# Nanobody designs against ribosomal protein bS6

The target was small ribosomal subunit protein bS6 from a Deltaproteobacteria bacterium.

Target sequence: MRDYESMVLISPDLNPEEAKGVIEDLKRMITSAGGEVVRVEEWGLRDLAYPIKKKTKAYYFLLYFRAKAGFTAEYERNLELREDVLRYLTLRLEDGIPPAKGEEKACSTSTG

Starting nanobody, numbered sequentially along the chain: QVQLVEYGGGSVQAGGYLRLSCVASGSTSGIYIMGWYRQAPGKERELVASITRSGSAKYADSVKGRFTISRDNAKNTVYLQMNSLKPEDTAVYYCAADDFSASGVQYWGQGTQVTVSS

Here is the predicted structure of the unmutated complex.
């Protein structure tokens, strides 16, 4: 099992419940593959510095999850096929998933 | 719109240290990655260090072990601790921010001069 973060930008054409529904589909994909969703940070509907597919806003979701090596290829393939996903990035976290907001500790970076 | 302001530049002797800070203001809640770039006279601007919202950091090979990037998300501030400074670290240092709406950096600071004398 490896730790990941995934930033997902969702079309502003969806309402908040629909946007959360997309995220619930992703969570189900992760758990069905034997992974674990540790946390989802919802940043809300935000203006974009540059338009994506002519949209000037997007819902920002930051997912933290654990999954087997190789799962992220399947995960991102599914994101690529979704019309309601504007942009995504998945990064492996070599030093673990950070604690929830409110308790910030030096973790994997050279800050400490 | 995001504005970035750098602090902490200056002149120092080789082997010394400086700490840079950069405060972001404006629509800062969508900033995903922050970092530092530098540009020496006659050279291209190059990445020095970057840090994600989660604290995952990357460094240029030339600064590994000497520079440390850190970030305070609550204050929208990124720091660069620069130790064991060398004359080749002399450059204008730029704060950068990335809201993930495109490849590369979407916001730049105006830069702060760092000069390292022999």

All structures and effects described here came from computation, and none was measured in an experiment.

Design 1. We began with Y59F in the nanobody's CDR2, where the tyrosine had no steady contact with the target. The mutation was computed to be neutral and was not kept. F59 lay against the target's S110, T111 and G112, and nearby backbone hydrogen bonds appeared, but this terminal tail is probably too flexible to offer much grip.

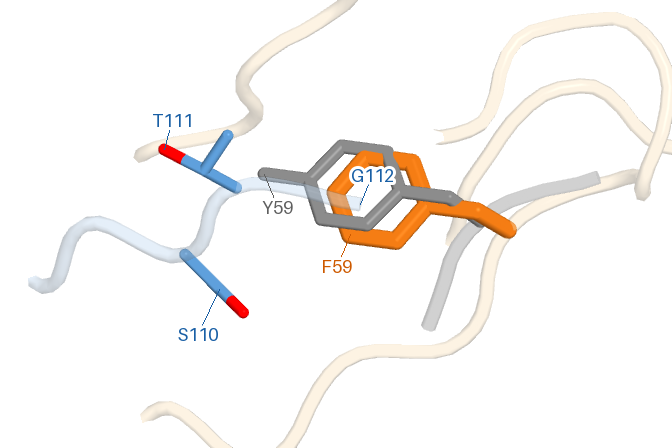
Y59F beside target S110, T111 and G112, with the old side chain gray, the new one orange and target residues blue. Throughout, dashed lines are the polar contacts of just the one model drawn; the text counts only contacts that most of the models share.

Design 2. Next came Y32M in CDR1 and Q106P in CDR3. Y32 had hydrogen-bonded to target E5 and packed against E5, M7 and W43, while Q106 had rested on target A49 and Y50. Together they were computed to be strongly unfavorable. No reliable binding arrangement emerged, and either mutation could have been responsible.

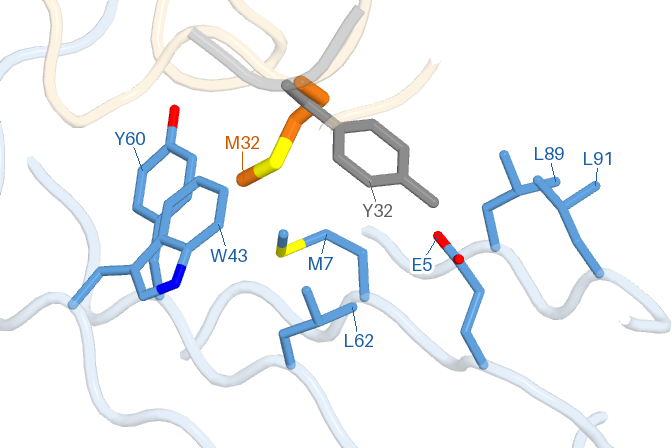
Y32M near target E5, M7 and W43.

Design 3. D99L replaced a CDR3 aspartate that hydrogen-bonded to the backbone of target A49 and, through its own backbone, to target Y60. The computed effect was highly unfavorable, leaving the nanobody's position uncertain. Leucine cannot make the side-chain bond, and its branched shape may have fitted poorly.

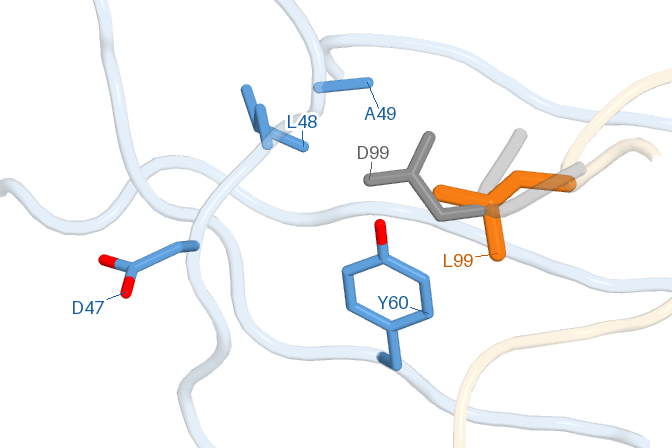
D99L near target L48, A49 and Y60.

Design 4. A102I enlarged a CDR3 residue that sat against target Y50. This was computed to be very unfavorable. The complex could not be modelled with confidence, perhaps because isoleucine needed more room than the site allowed.

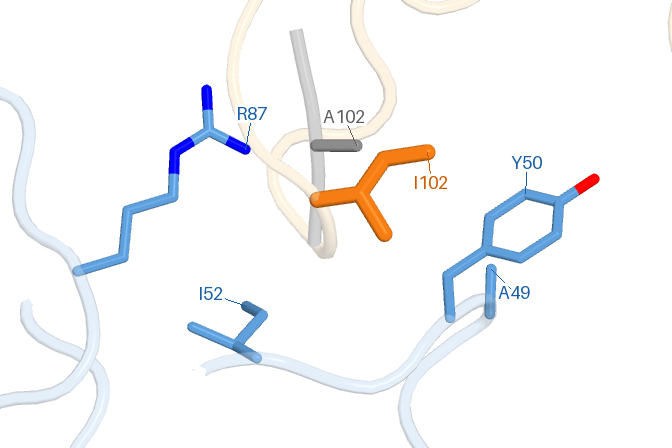
A102I near target Y50, I52 and R87.

Design 5. V105R changed a CDR3 valine with no lasting target contact. The calculation found it strongly unfavorable, with no dependable pose. The contacts do not explain this, though the valine may have supported the loop's shape.

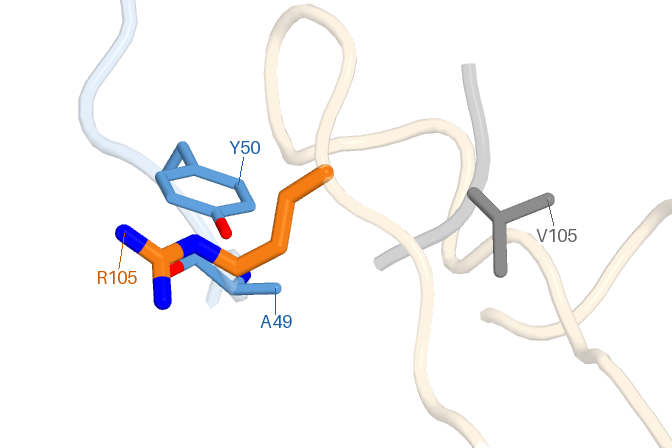
V105R near target A49 and Y50.

Design 6. Y32N was paired with Y59S, exchanging the tyrosine on target E5, M7 and W43 and the one without a steady partner. The pair was computed to be highly unfavorable. No convincing complex formed; lost aromatic packing at position 32 was a plausible cause, but was not isolated.

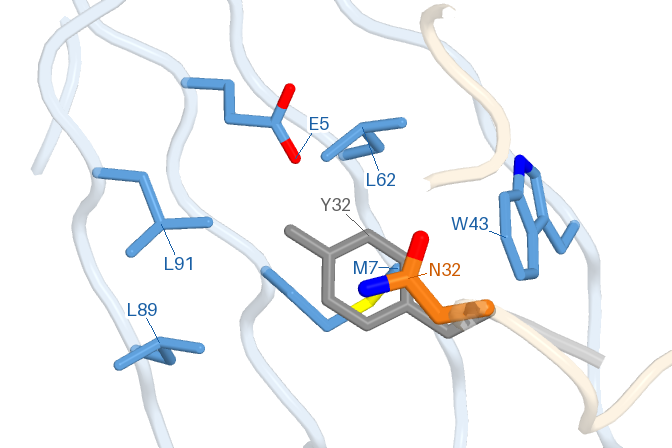
Y32N near target E5, M7 and W43.

Design 7. Y32S changed that same CDR1 tyrosine alone. It too was computed to be strongly unfavorable, with no settled placement. Serine retains a hydroxyl, so the site probably needed the ring, both to cover target M7 and to carry the hydroxyl out to E5.

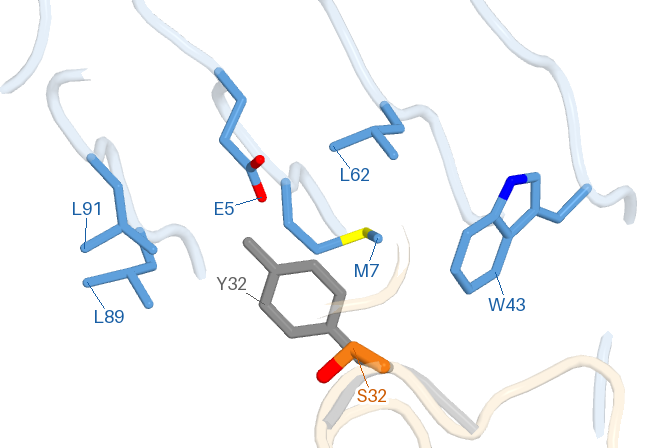
Y32S near target E5, M7 and W43.

Design 8. S56V in CDR2 came with F100P in CDR3. S56 had only grazed target L93 and T109, whereas F100 had packed against target M7, L9, R87, Y88 and L89 and made a backbone hydrogen bond to R87. The computed result was very unfavorable, and the pose was unresolved. Proline lacks both the aromatic ring and a backbone NH, making it the likelier cause, although the mutations were not separated.

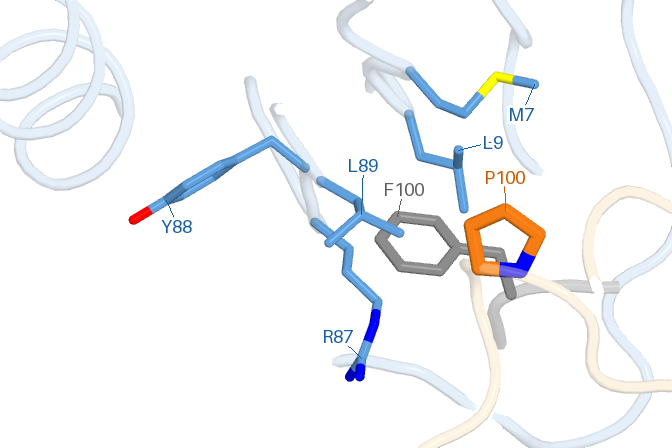
F100P near target M7, L9, R87, Y88 and L89.

Design 9. S101T added a methyl group to a CDR3 serine that touched target L48 and Y50 and hydrogen-bonded to the Y50 backbone. This was computed to be highly unfavorable. With no trustworthy pose to inspect, we could only infer that the serine's niche was too tight for a branch.

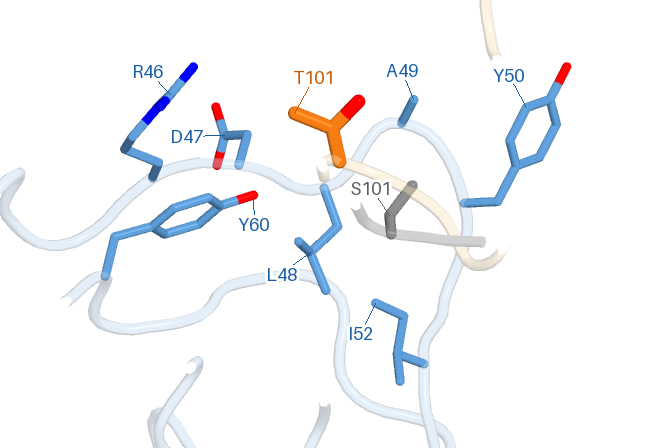
S101T near target L48, A49 and Y50.

Design 10. R53S and S54G shortened neighboring CDR2 residues. R53 had leaned on target W43, and S54 had hydrogen-bonded to target E5 and packed against Y64 and P98. The pair was computed to be strongly favorable and was carried forward in the best design so far. S53 still touched W43, while G54 made only glancing contacts. Elsewhere, nanobody T52 gained a hydrogen bond to target E5, S56 met target L91, and the A102 backbone bonded to target R87. The smaller residues may have let the loop settle better, though neither could be credited alone.

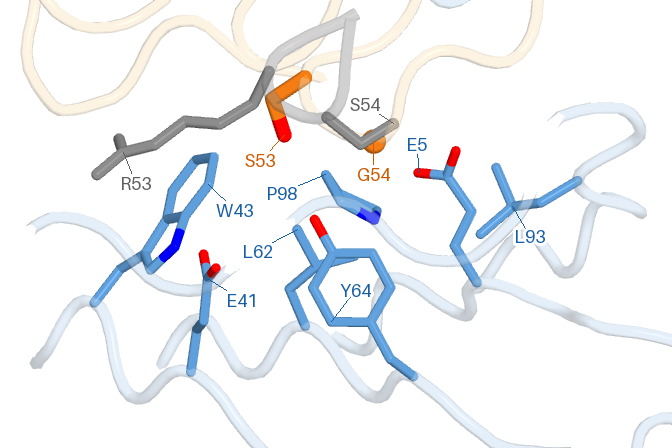
R53S and S54G near target E5, W43, Y64 and P98.

Design 11. On this new background came G30S in CDR1 and G55Y in CDR2. G30 had brushed target W43, R46 and Y60, and G55 had brushed target E5 and S110. The combination was computed to be unfavorable. S30 reached target R46 and Y55 reached P98, but nanobody S53 lost its contact with W43, which may have outweighed those gains.

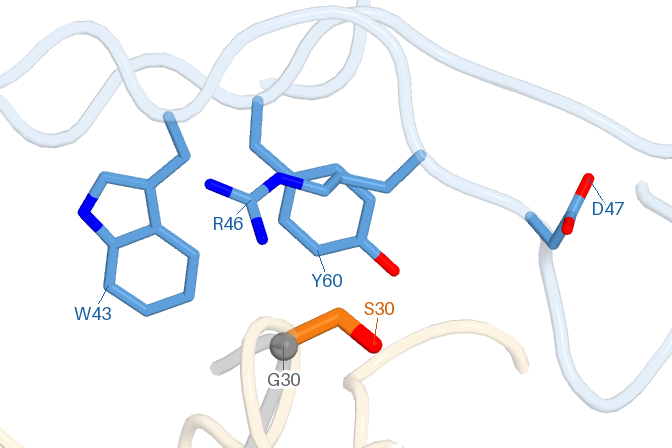
G30S near target W43, R46 and Y60.

Design 12. Y32H was combined with D99R. Y32 had bonded to target E5 and now touched L62 as well as M7 and W43; D99 had bonded to target A49 and Y60. The outcome was computed to be very unfavorable, without a credible complex. A smaller ring at 32 or a long, positive side chain at 99 could each have disturbed the fit.

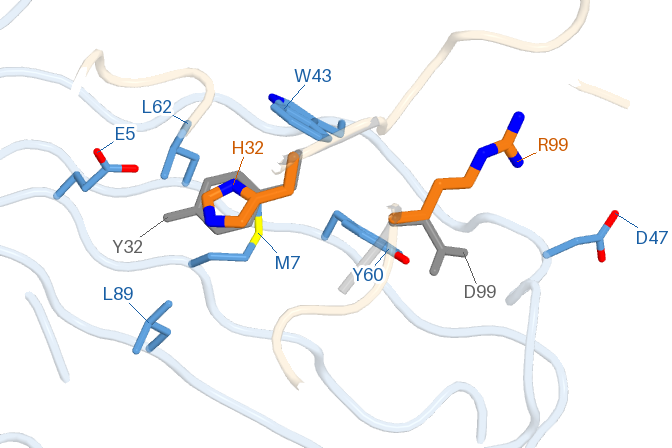
Y32H and D99R near target E5, M7, W43 and Y60.

Design 13. A102L replaced the alanine that touched target Y50 and bonded through its backbone to R87. Computation rated it strongly unfavorable. Both contacts survived, and the nanobody's G54 backbone even gained a bond to target E5, so the contacts did not explain the loss. Taken with A102I, it suggested that bulk was unwelcome here.

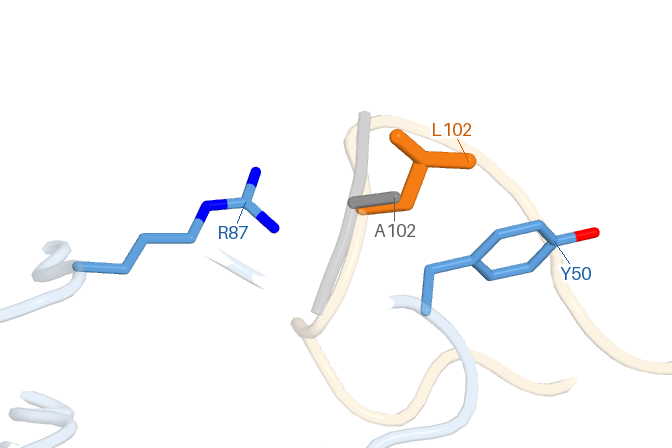
A102L near target Y50 and R87.

Design 14. G55N gave a side chain to the glycine that skimmed target E5 and S110. It was computed to make essentially no difference, and glycine stayed. N55 only grazed target E5 and P98, apparently adding little to hold on to.

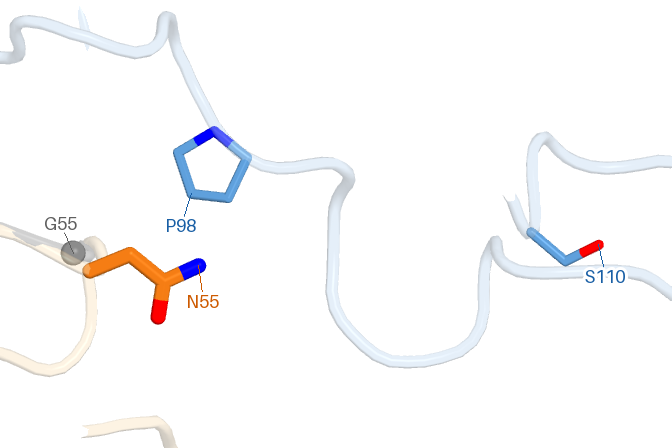
G55N near target P98 and S110.

Design 15. F100V shrank the residue lying on target M7, L9, R87, Y88 and L89. On its own, this mutation was computed to be highly unfavorable, and the placement became unreliable. Valine is hydrophobic but was probably too short to span the patch.

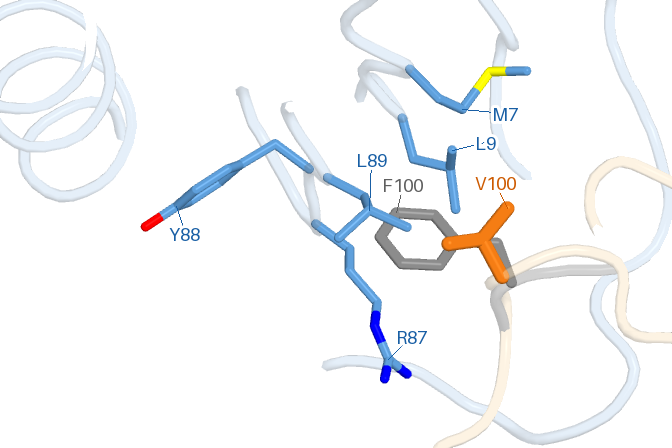
F100V near target M7, L9, R87, Y88 and L89.

Design 16. S53Y put a ring in place of the CDR2 serine touching target W43. The mutation was computed to be favorable and joined the best design so far. Y53 kept W43 and also reached target L62, so broader coverage of this hydrophobic surface was the likely benefit.

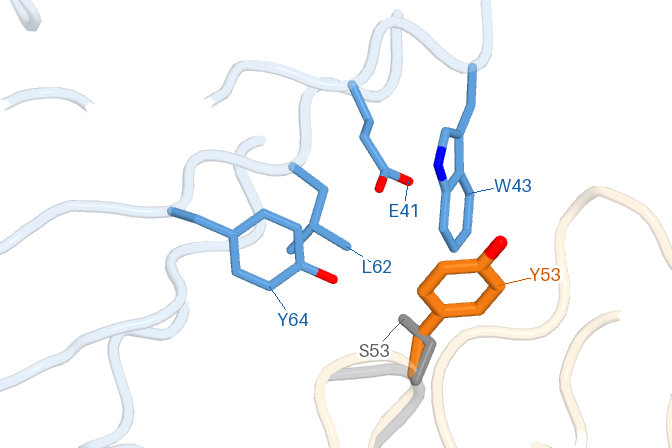
S53Y near target W43, L62 and Y64.

Design 17. G54S restored a serine where glycine had lightly touched target E5, Y64, L93 and P98, while F100W enlarged the ring on the target's M7 and L9 patch. Together they were computed to be strongly unfavorable. S54 bonded to E5 and touched P98, and W100 kept the packing partners but lost the backbone bond to R87. The nanobody shifted: Y32 gained target L62, but S29, Y53 and S56 lost target R46, L62 and L91, respectively. Added bulk at either position may have displaced it.

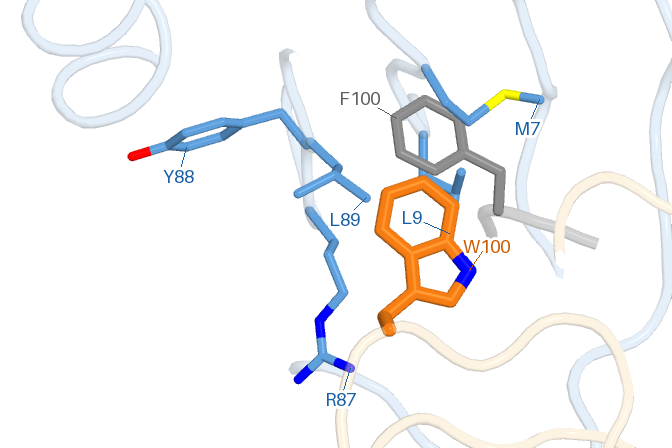
F100W near target M7, L9, R87, Y88 and L89.

Design 18. D99Y replaced the aspartate bonded to target A49 and Y60. Its computed effect was neutral, and it was not adopted. Y99 kept only the backbone bond to Y60; nanobody S101 lost target Y50, and Q106 lost A49. New hydrogen bonds from nanobody S29, S56 and F100 to target R46, R92 and Y60, respectively, may have compensated. Negative charge at 99 therefore did not appear essential.

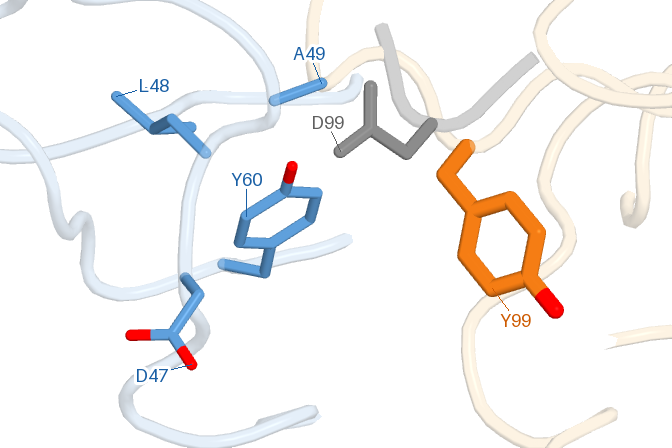
D99Y near target L48, A49 and Y60.

Design 19. Y53F removed the hydroxyl from the ring on target W43 and L62, and S103T enlarged a CDR3 serine that scarcely touched target R87. This pair was computed to be unfavorable. Both residues kept the same contacts, leaving the loss unexplained and attributable to neither alone.

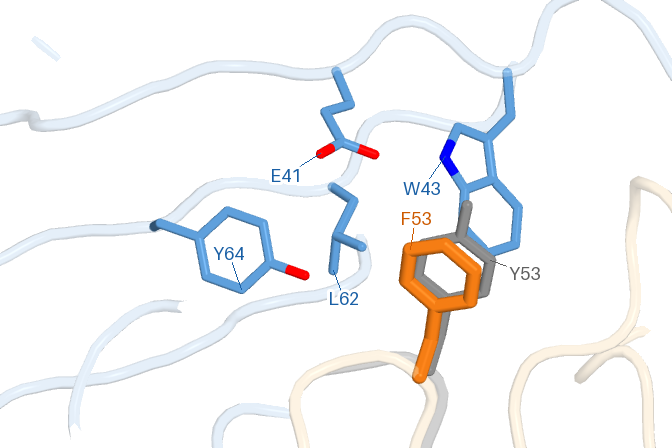
Y53F near target W43, L62 and Y64.

The best design overall was design 16, which carried R53Y and S54G relative to the start. It had a confidently modelled interface and was computed to be far more favorable than the starting nanobody.

Final sequence: QVQLVEYGGGSVQAGGYLRLSCVASGSTSGIYIMGWYRQAPGKERELVASITYGGSAKYADSVKGRFTISRDNAKNTVYLQMNSLKPEDTAVYYCAADDFSASGVQYWGQGTQVTVSS

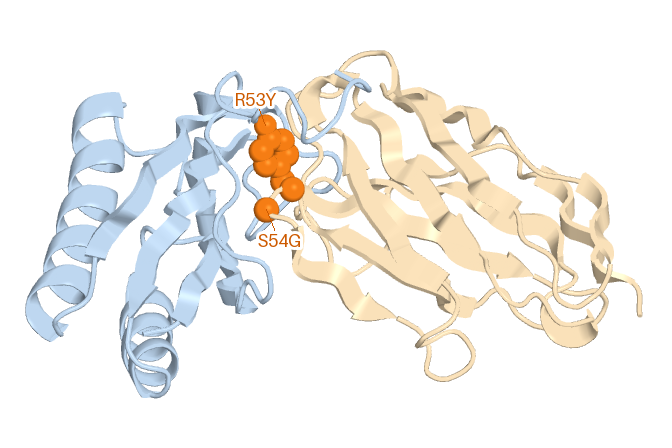
The final complex, with the target pale blue, the nanobody pale orange and side chains that differ from the start as orange spheres.

For this target, the predictions favored aromatic side chains laid across the exposed strands: nanobody F100 on target M7, L9 and R87 through L89, Y32 on target M7 with a hydrogen bond to E5, and Y53 on target W43 and L62. They favored glycine at nanobody position 54, in a CDR2 loop where T52 bonded to E5 and S56 met L91. Against the target's loop from L48 to Y50, they favored small residues, S101 and A102, with D99 bonding to the A49 backbone, although tyrosine was tolerated at 99.

The predictions argued against shrinking nanobody residue 32 or 100, enlarging 101 or 102, and placing leucine at 99 or arginine at 105. Extra contacts with the target's tail brought no predicted gain.